The target was a bacterial DUF6429 domain-containing protein: MDKTDAKIAMEELTMMLIYLSHFTEQDRFANKDDKYAWKGYNFDVLNKLDEKDYIRQGSHRAKSMYITKEGEVKAKELLEKYNIADW

The starting design was a 92-residue minibinder: SRLFSAAQARRILRRALRKQLRLVRSFRRDPDGFSPSLAEFLAPRAPDLERRFERALAVLPDEGDDPAVYVVFDRYSGRLVIHFDPEAARRQ

Computed backbone of the complex, before any changes:
Amino acid sequence: MDKTDAKIAMEELTMMLIYLSHFTEQDRFANKDDKYAWKGYNFDVLNKLDEKDYIRQGSHRAKSMYITKEGEVKAKELLEKYNIADW
Amino acid sequence: SRLFSAAQARRILRRALRKQLRLVRSFRRDPDGFSPSLAEFLAPRAPDLERRFERALAVLPDEGDDPAVYVVFDRYSGRLVIHFDPEAARRQ
Repeated sequence: MDKTDAKIAMEELTMMLIYLSHFTEQDRFANKDDKYAWKGYNFDVLNKLDEKDYIRQGSHRAKSMYITKEGEVKAKELLEKYNIADW
Repeated sequence: SRLFSAAQARRILRRALRKQLRLVRSFRRDPDGFSPSLAEFLAPRAPDLERRFERALAVLPDEGDDPAVYVVFDRYSGRLVIHFDPEAARRQ
């Protein structure tokens, strides 16, 4: 696996992990359709996913990131690509 | 095209989610062992995160570990680090 393939692999794995681990906020004013994930992954990978508009990191102090609708669609495509069951 | 087989991808995802689940369970058992900023994040969210991680693991069959993948969770910073080591993959 060359360097470019390894980067793509990490992006795909991270995008799937972000979606599989998503949560909604419990605040009574929160939109239940908005999905967030723990912002604990490699910064270079997160920056790439942010560039593609799959996530939005917000401030560097934030512990969570927002998952866009485009990111949700991408994660579902990746899960199908890897034959991961519906959930 | 695919850089991992479906089985490899599932093993990596499962390992990472298990680390996250163990962390949340450890927090619920001993919150004082975590940094203040991470504890502030986890405290209102821990039950929901635990349920989310358990549901995610239910759709990822236990197919063992992948030694090419090194997963470390730093409970102080709250960061999950996933490394893919191609040299370790070749040795397998």

The site combined a largely hydrophobic helical surface (target M10, L13, M16, L17, L20, S21 and Y82) with a strand bearing W38 and loops bearing H22, F23, G40, Y41, I84 and W87. The binder's first helix lay against target L13, L17 and Y82, its second helix ran from W38 past F23 toward W87, and its second strand met the backbone around G40. All structures and binding effects here were computed, and none was measured.

Each variant was built on the best design so far, called the template, and compared with it. Mutations always refer to the binder.

A16T was likely, by prediction, to be neutral for binding. In the first helix, alanine and threonine both rested against target L17. The extra methyl and hydroxyl groups found no new partner, and the starting design remained the template.

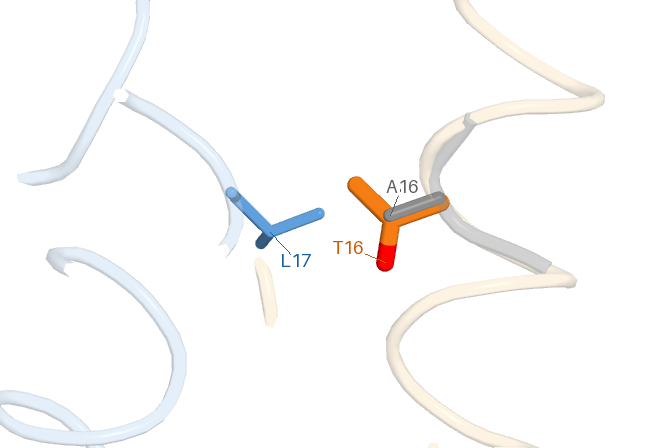
A16T beside target L17, with the old side chain in gray, the new one in orange and target residues in blue. These views use one predicted model apiece and draw its polar contacts as dashes; a bond that most other predictions lack is treated as absent in the text.

With L38M, the modelled binder held the target about as well as before. Leucine in the second helix had packed against target W38, and the longer, more flexible methionine reached K63 as well. Binder F84 and P86 gained contacts near the target's N-terminus, while binder L42 lost W38. The gains and loss may have offset each other, and the mutation was not kept.

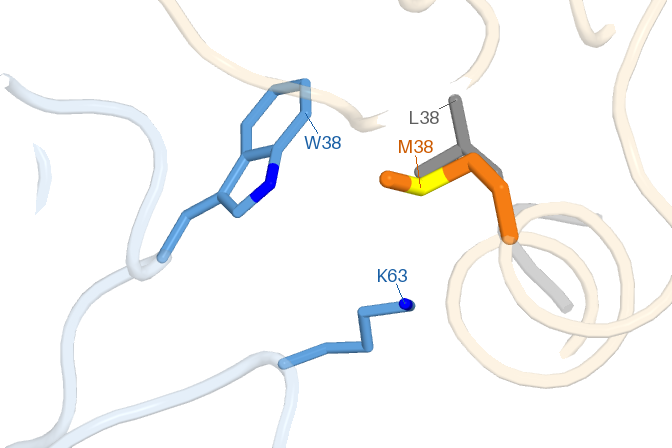
L38M with target W38 and K63.

Under L3S/F41V, predicted affinity fell sharply. L3, in the binder's N-terminal loop, had lain against target D5, I8 and A9, whereas serine only grazed K3 and T4. F41, in the second helix, had spanned target F23, W38, K63 and S64, and valine kept only F23. Both mutations removed hydrophobic surface, a plausible cost that this pair could not apportion. Both were discarded.

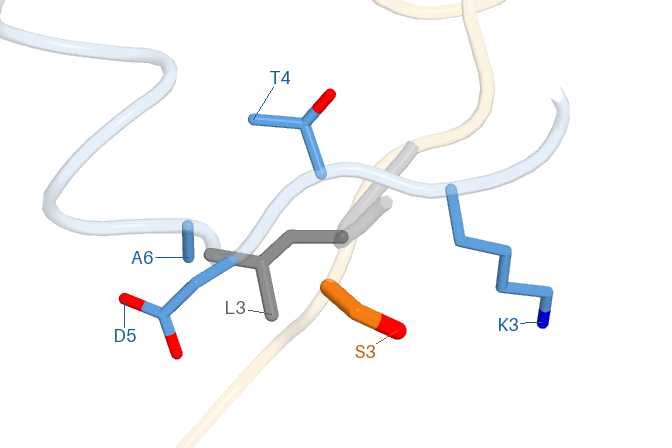
L3S near target K3, T4, D5 and A6, with the old binder laid onto the new pose.

The R79Q form was predicted to grip the target more tightly. Arginine in the second strand had packed against target G40 and F43 and hydrogen-bonded to the backbone of Y41. Glutamine only brushed that loop, although binder R55 picked up a contact with target W87. The contacts offered no clear explanation for the gain. R79Q became the template.

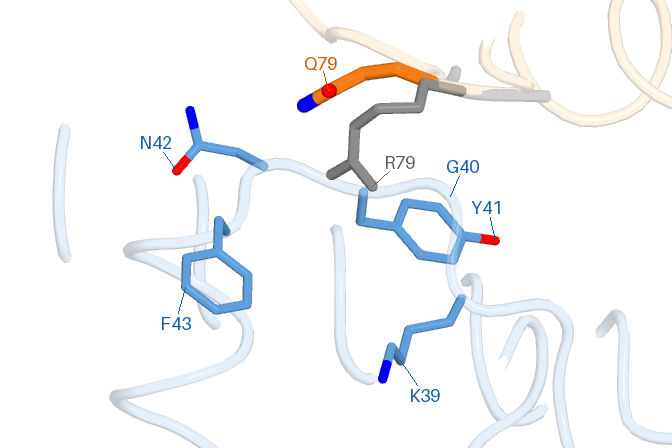
R79Q alongside target K39, G40, Y41, N42 and F43.

The V59R variant bound less strongly than the template in the model. Valine in the second helix had sat against target W87, while arginine turned to D86 and hydrogen-bonded to its backbone. Binder R55 also lost W87, and binder L17 and A56 lost target L20. The new polar contact apparently did not repay the lost packing, so valine stayed.

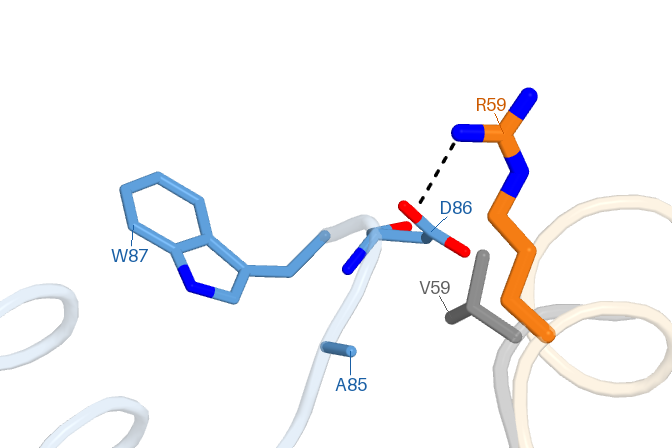
V59R with target A85, D86 and W87.

Consider A9V/L60I, which improved predicted binding. Alanine in the first helix had touched target Y82, and the larger valine reached target L13 too, plausibly filling hydrophobic space between them. At loop position 60, isoleucine met target I84 just as leucine had. The pose also shifted: the binder's N-terminus left K81 and Y82, and its R2 and F4 formed backbone hydrogen bonds with target A6 and T4. Neither mutation could be credited alone, and both entered the template.

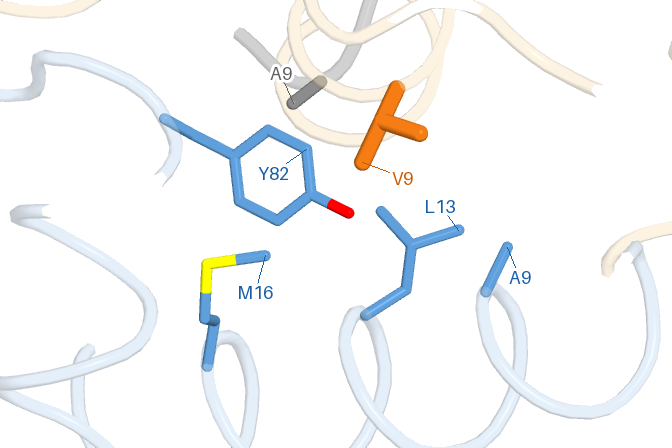
A9V among target A9, L13, M16 and Y82.

S5I/F53H was likely to be very detrimental, according to the model. Serine in the N-terminal loop had skimmed target D2 and K3, and isoleucine found no lasting partner. The nearby backbone hydrogen bonds to target T4 and A6 disappeared. In the second helix, histidine still met target S21, but its smaller, more polar ring may have suited that spot less well than phenylalanine. The pair was dropped.

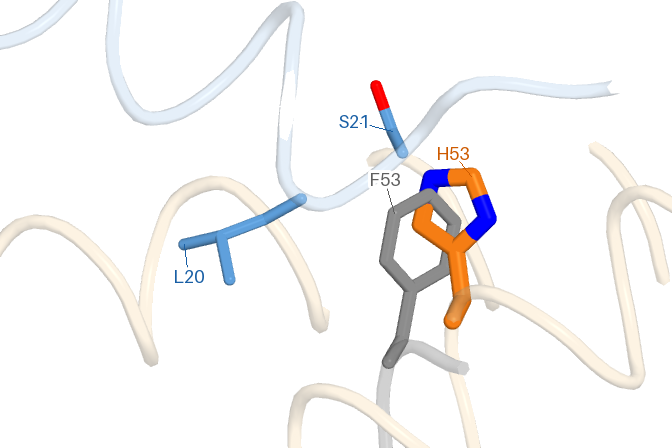
F53H next to target L20 and S21.

With I82V, the binder was expected to bind less avidly. Both residues packed against target M10 from the second strand, so the partner did not change. Valine is one carbon smaller, and a looser fit against the methionine is a reasonable guess at the cause. Isoleucine was retained.

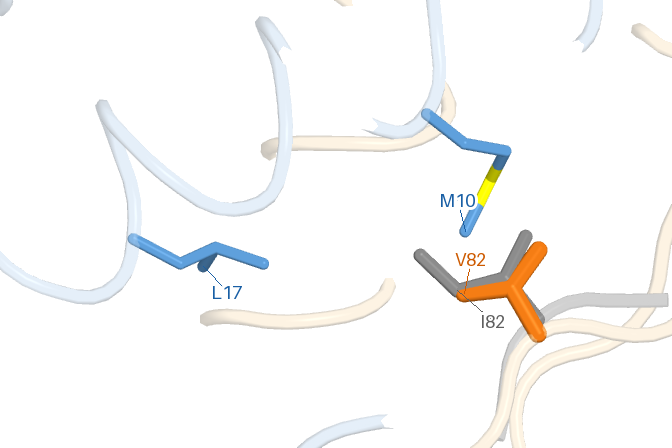
I82V with target M10 and L17.

Under R10S/R55H, computed affinity went down. R10 had reached from the first helix to hydrogen-bond with the backbone of target Y82 and lie against Y82 and I84. The short serine hardly reached I84. Histidine at 55 preserved the second helix's contact with target W87, but the pose shifted and the N-terminal backbone bonds were lost. R10S was the more visible suspect, though it was not tested alone. The template stood.

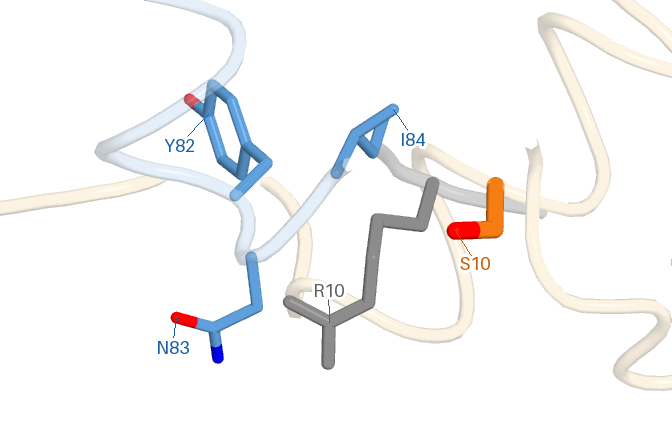
R10S facing target Y82, N83 and I84.

The V9T/S77M form gripped about as tightly as the template in the prediction. Threonine, valine's polar look-alike, kept target Y82 but lost L13. At loop position 77, serine had only grazed target W38, and methionine made no stable contact. The N-terminal bonds to target T4 and A6 gave way to bonds from binder S1 to target E12 and Y82, suggesting that this end had more than one workable arrangement. Neither mutation was adopted.

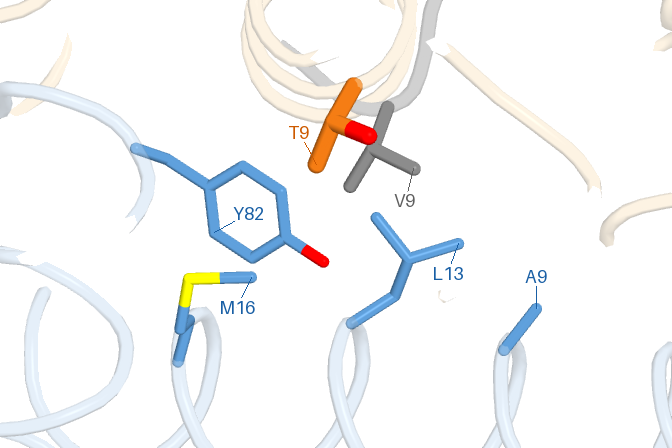
V9T among target A9, L13, M16 and Y82.

The P44R/L49Y variant bound more strongly than the template in the model. Both positions lay in the second helix. Leucine at 49 had packed against target S21, and tyrosine kept that packing while adding a hydrogen bond to the S21 backbone, although binder R52 lost some of its hold on H22. Residue 44 had no steady target contact in either form, but replacing proline could have steadied the helix. Either mutation might have helped, and both were carried forward.

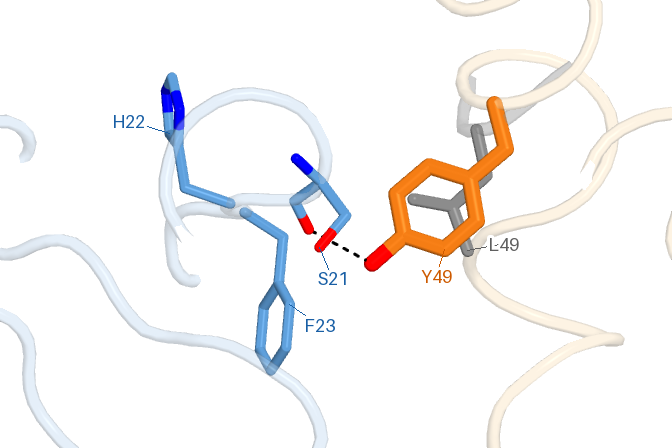
L49Y with target S21, H22 and F23.

Take F4L/Q79R, which left predicted binding essentially alone. Leucine preserved both the backbone hydrogen bond to target T4 and the packing against A6, so the ring seemed dispensable there. In this template, Q79 packed against target G40 and Y41 and bonded to the Y41 backbone, while the restored arginine touched only G40. Glutamine's earlier advantage may have depended on context or been masked by F4L. The template was unchanged.

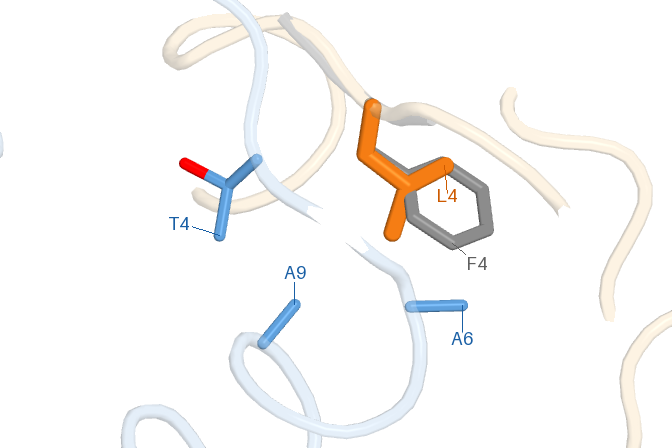
F4L beside target T4, A6 and A9.

S37A/F84R was predicted to be highly detrimental. Serine in the second helix had rested against target K63, which alanine scarcely touched. F84, in the loop after the second strand, had covered target A6 and M10, whereas arginine lost M10 and only grazed A6. A charged side chain was probably a poor substitute on that nonpolar patch, though S37A may have shared the blame. Neither was kept.

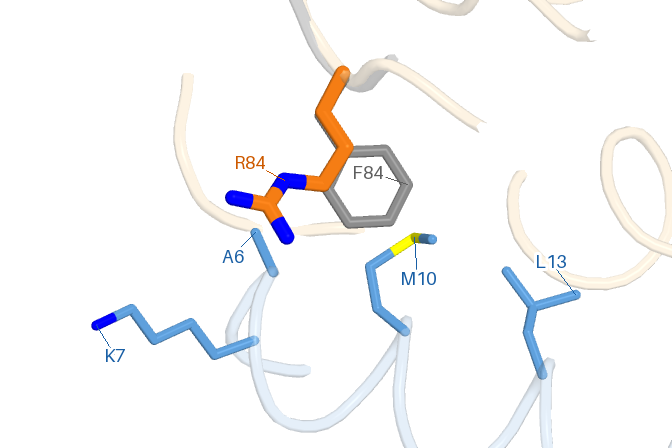
F84R near target A6, K7, M10 and L13.

With L13M/L38Y, the modelled binder held on less avidly. Binder L13 had nestled among target L13, M16, L17 and L20, and methionine exchanged the L20 contact for I84. Tyrosine at 38 met target W38 as leucine had. The branched leucine may have fitted the hydrophobic cluster better, or tyrosine may have been too bulky where methionine had been tolerated. Both leucines stayed.

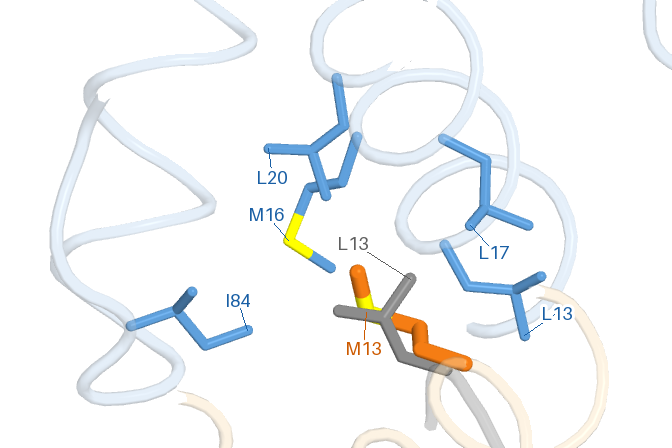
L13M among target L13, M16, L17, L20 and I84.

Under Q79E/L80F, predicted affinity declined. Glutamate lost glutamine's packing against target Y41 and the hydrogen bond to its backbone, perhaps because a carboxylate cannot donate a hydrogen bond as an amide can. Next door, phenylalanine kept leucine's backbone bond to target G40 and its contact with Y41. The visible loss was at 79, but a cost from the larger ring could not be excluded. The pair was set aside.

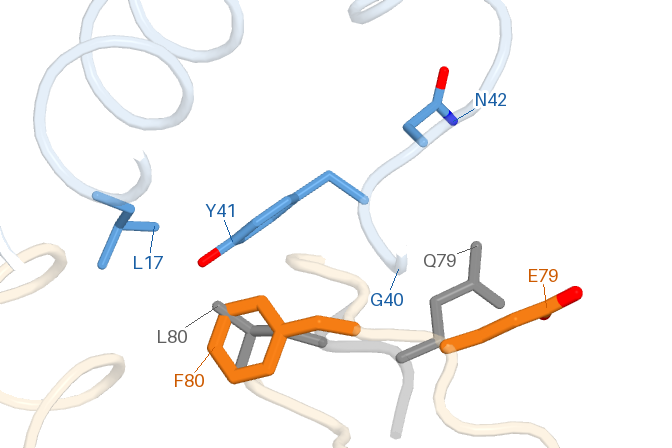
L80F and Q79E with target L17, G40, Y41 and N42.

The L13Y/R52K form was predicted to grip far less tightly. The model could not place it on the target with confidence, so its contacts could not be read. In the template, binder L13 filled the hydrophobic cluster, and R52 in the second helix hydrogen-bonded to the backbone of target L20 and H22. Tyrosine may have crowded the cluster, and lysine may have failed to bridge the backbone as arginine's broad guanidinium group did. Neither went forward.

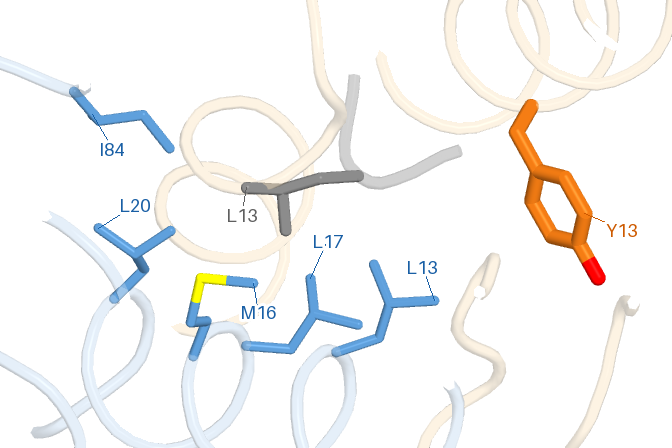
L13Y, laid onto the earlier design's pose, with target L13, M16, L17, L20 and I84.

The F41V variant bound less strongly than the template in the model. Phenylalanine had bridged target F23 and W38, while valine reached only W38, and binder Y49 lost its hydrogen bond to S21. Tested alone, the mutation suggested that a large side chain was needed to span these aromatic residues. It probably also contributed to the L3S/F41V loss, although that had a different template. F41 was retained.

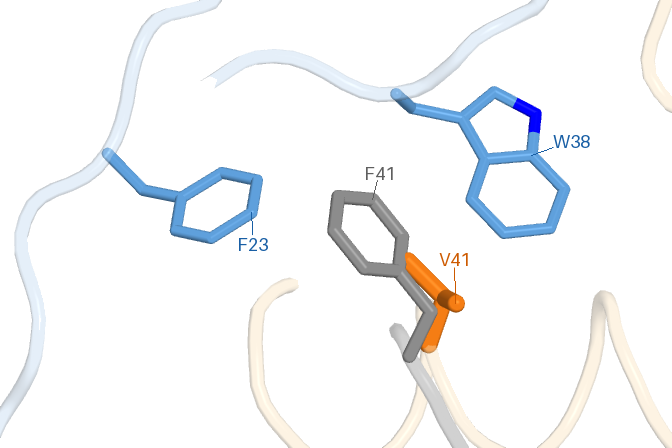
F41V with target F23 and W38.

Consider Y49K, which greatly worsened predicted binding. Lysine still hydrogen-bonded to the backbone of target S21 but no longer packed against that residue, and the binder's N-terminal backbone bonds were lost too. The hydrogen bond by itself seemed insufficient. Tyrosine and the original leucine both offered a nonpolar surface that the charged, flexible lysine may have been unable to match. Tyrosine stayed.

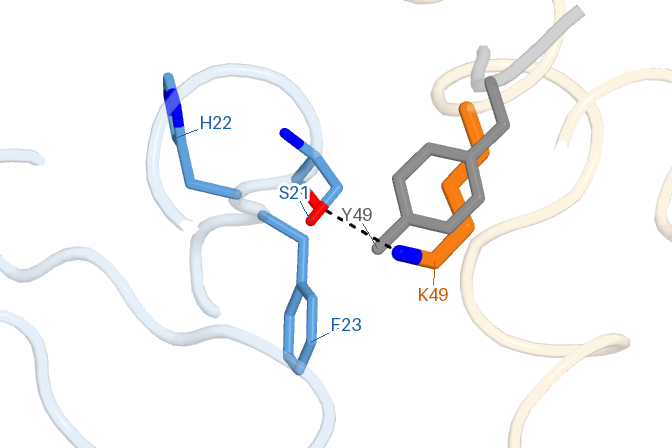
Y49K beside target S21, H22 and F23.

Y49L/F84P was likely, by prediction, to be severely detrimental. Leucine lost the hydrogen bond and only skimmed target S21, F23 and W38. Proline gave up phenylalanine's contacts with target A6 and M10, and its rigid backbone may have reshaped the loop. Since earlier templates had managed with leucine at 49, F84P probably contributed, though its effect was not isolated. The pair was rejected.

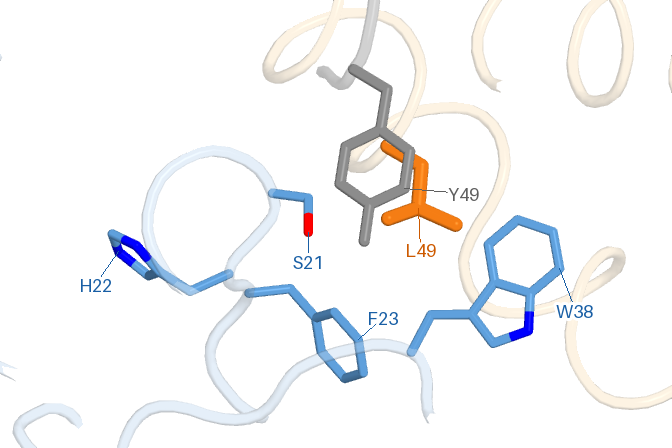
Y49L with target S21, H22, F23 and W38.

The best design overall was the template carrying A9V/P44R/L49Y/L60I/R79Q. It was predicted to bind far better than the starting design, with a confidently modelled interface.

Its sequence was: SRLFSAAQVRRILRRALRKQLRLVRSFRRDPDGFSPSLAEFLARRAPDYERRFERALAVIPDEGDDPAVYVVFDRYSGQLVIHFDPEAARRQ

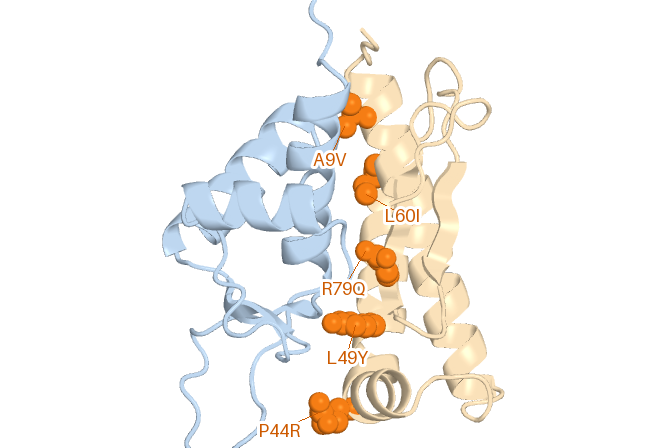
The whole final complex, with the target in pale blue, the binder in pale orange and side chains that differ from the start as orange spheres.

For this target, the predictions favored closely fitted hydrophobic side chains on the helical surface. Binder leucine at 13 sat among target L13, M16, L17 and L20, supported by binder L17 and by valine at 9, which arrived together with isoleucine at 60. Isoleucine at 82 and phenylalanine at 84 covered target M10, and phenylalanine at 41 spanned target F23 and W38.

Around that core, the predictions favored side chains that reached the target's backbone: tyrosine at 49, which also packed against S21, arginine at 10 for Y82, and arginine at 52 for L20 and H22. Glutamine at 79 suited the G40 and Y41 loop, though its advantage was not consistent. Conservative changes at binder positions 16 and 38 made little difference.

The clearest things to avoid, from single mutations, were shrinking binder residues 41 or 82 to valine and placing lysine at 49 or arginine at 59. Paired mutations also cautioned, less conclusively, against replacing L13, F84, R10, R52 or F53. In these models, a hydrogen bond was a poor trade when packing was given up to make it.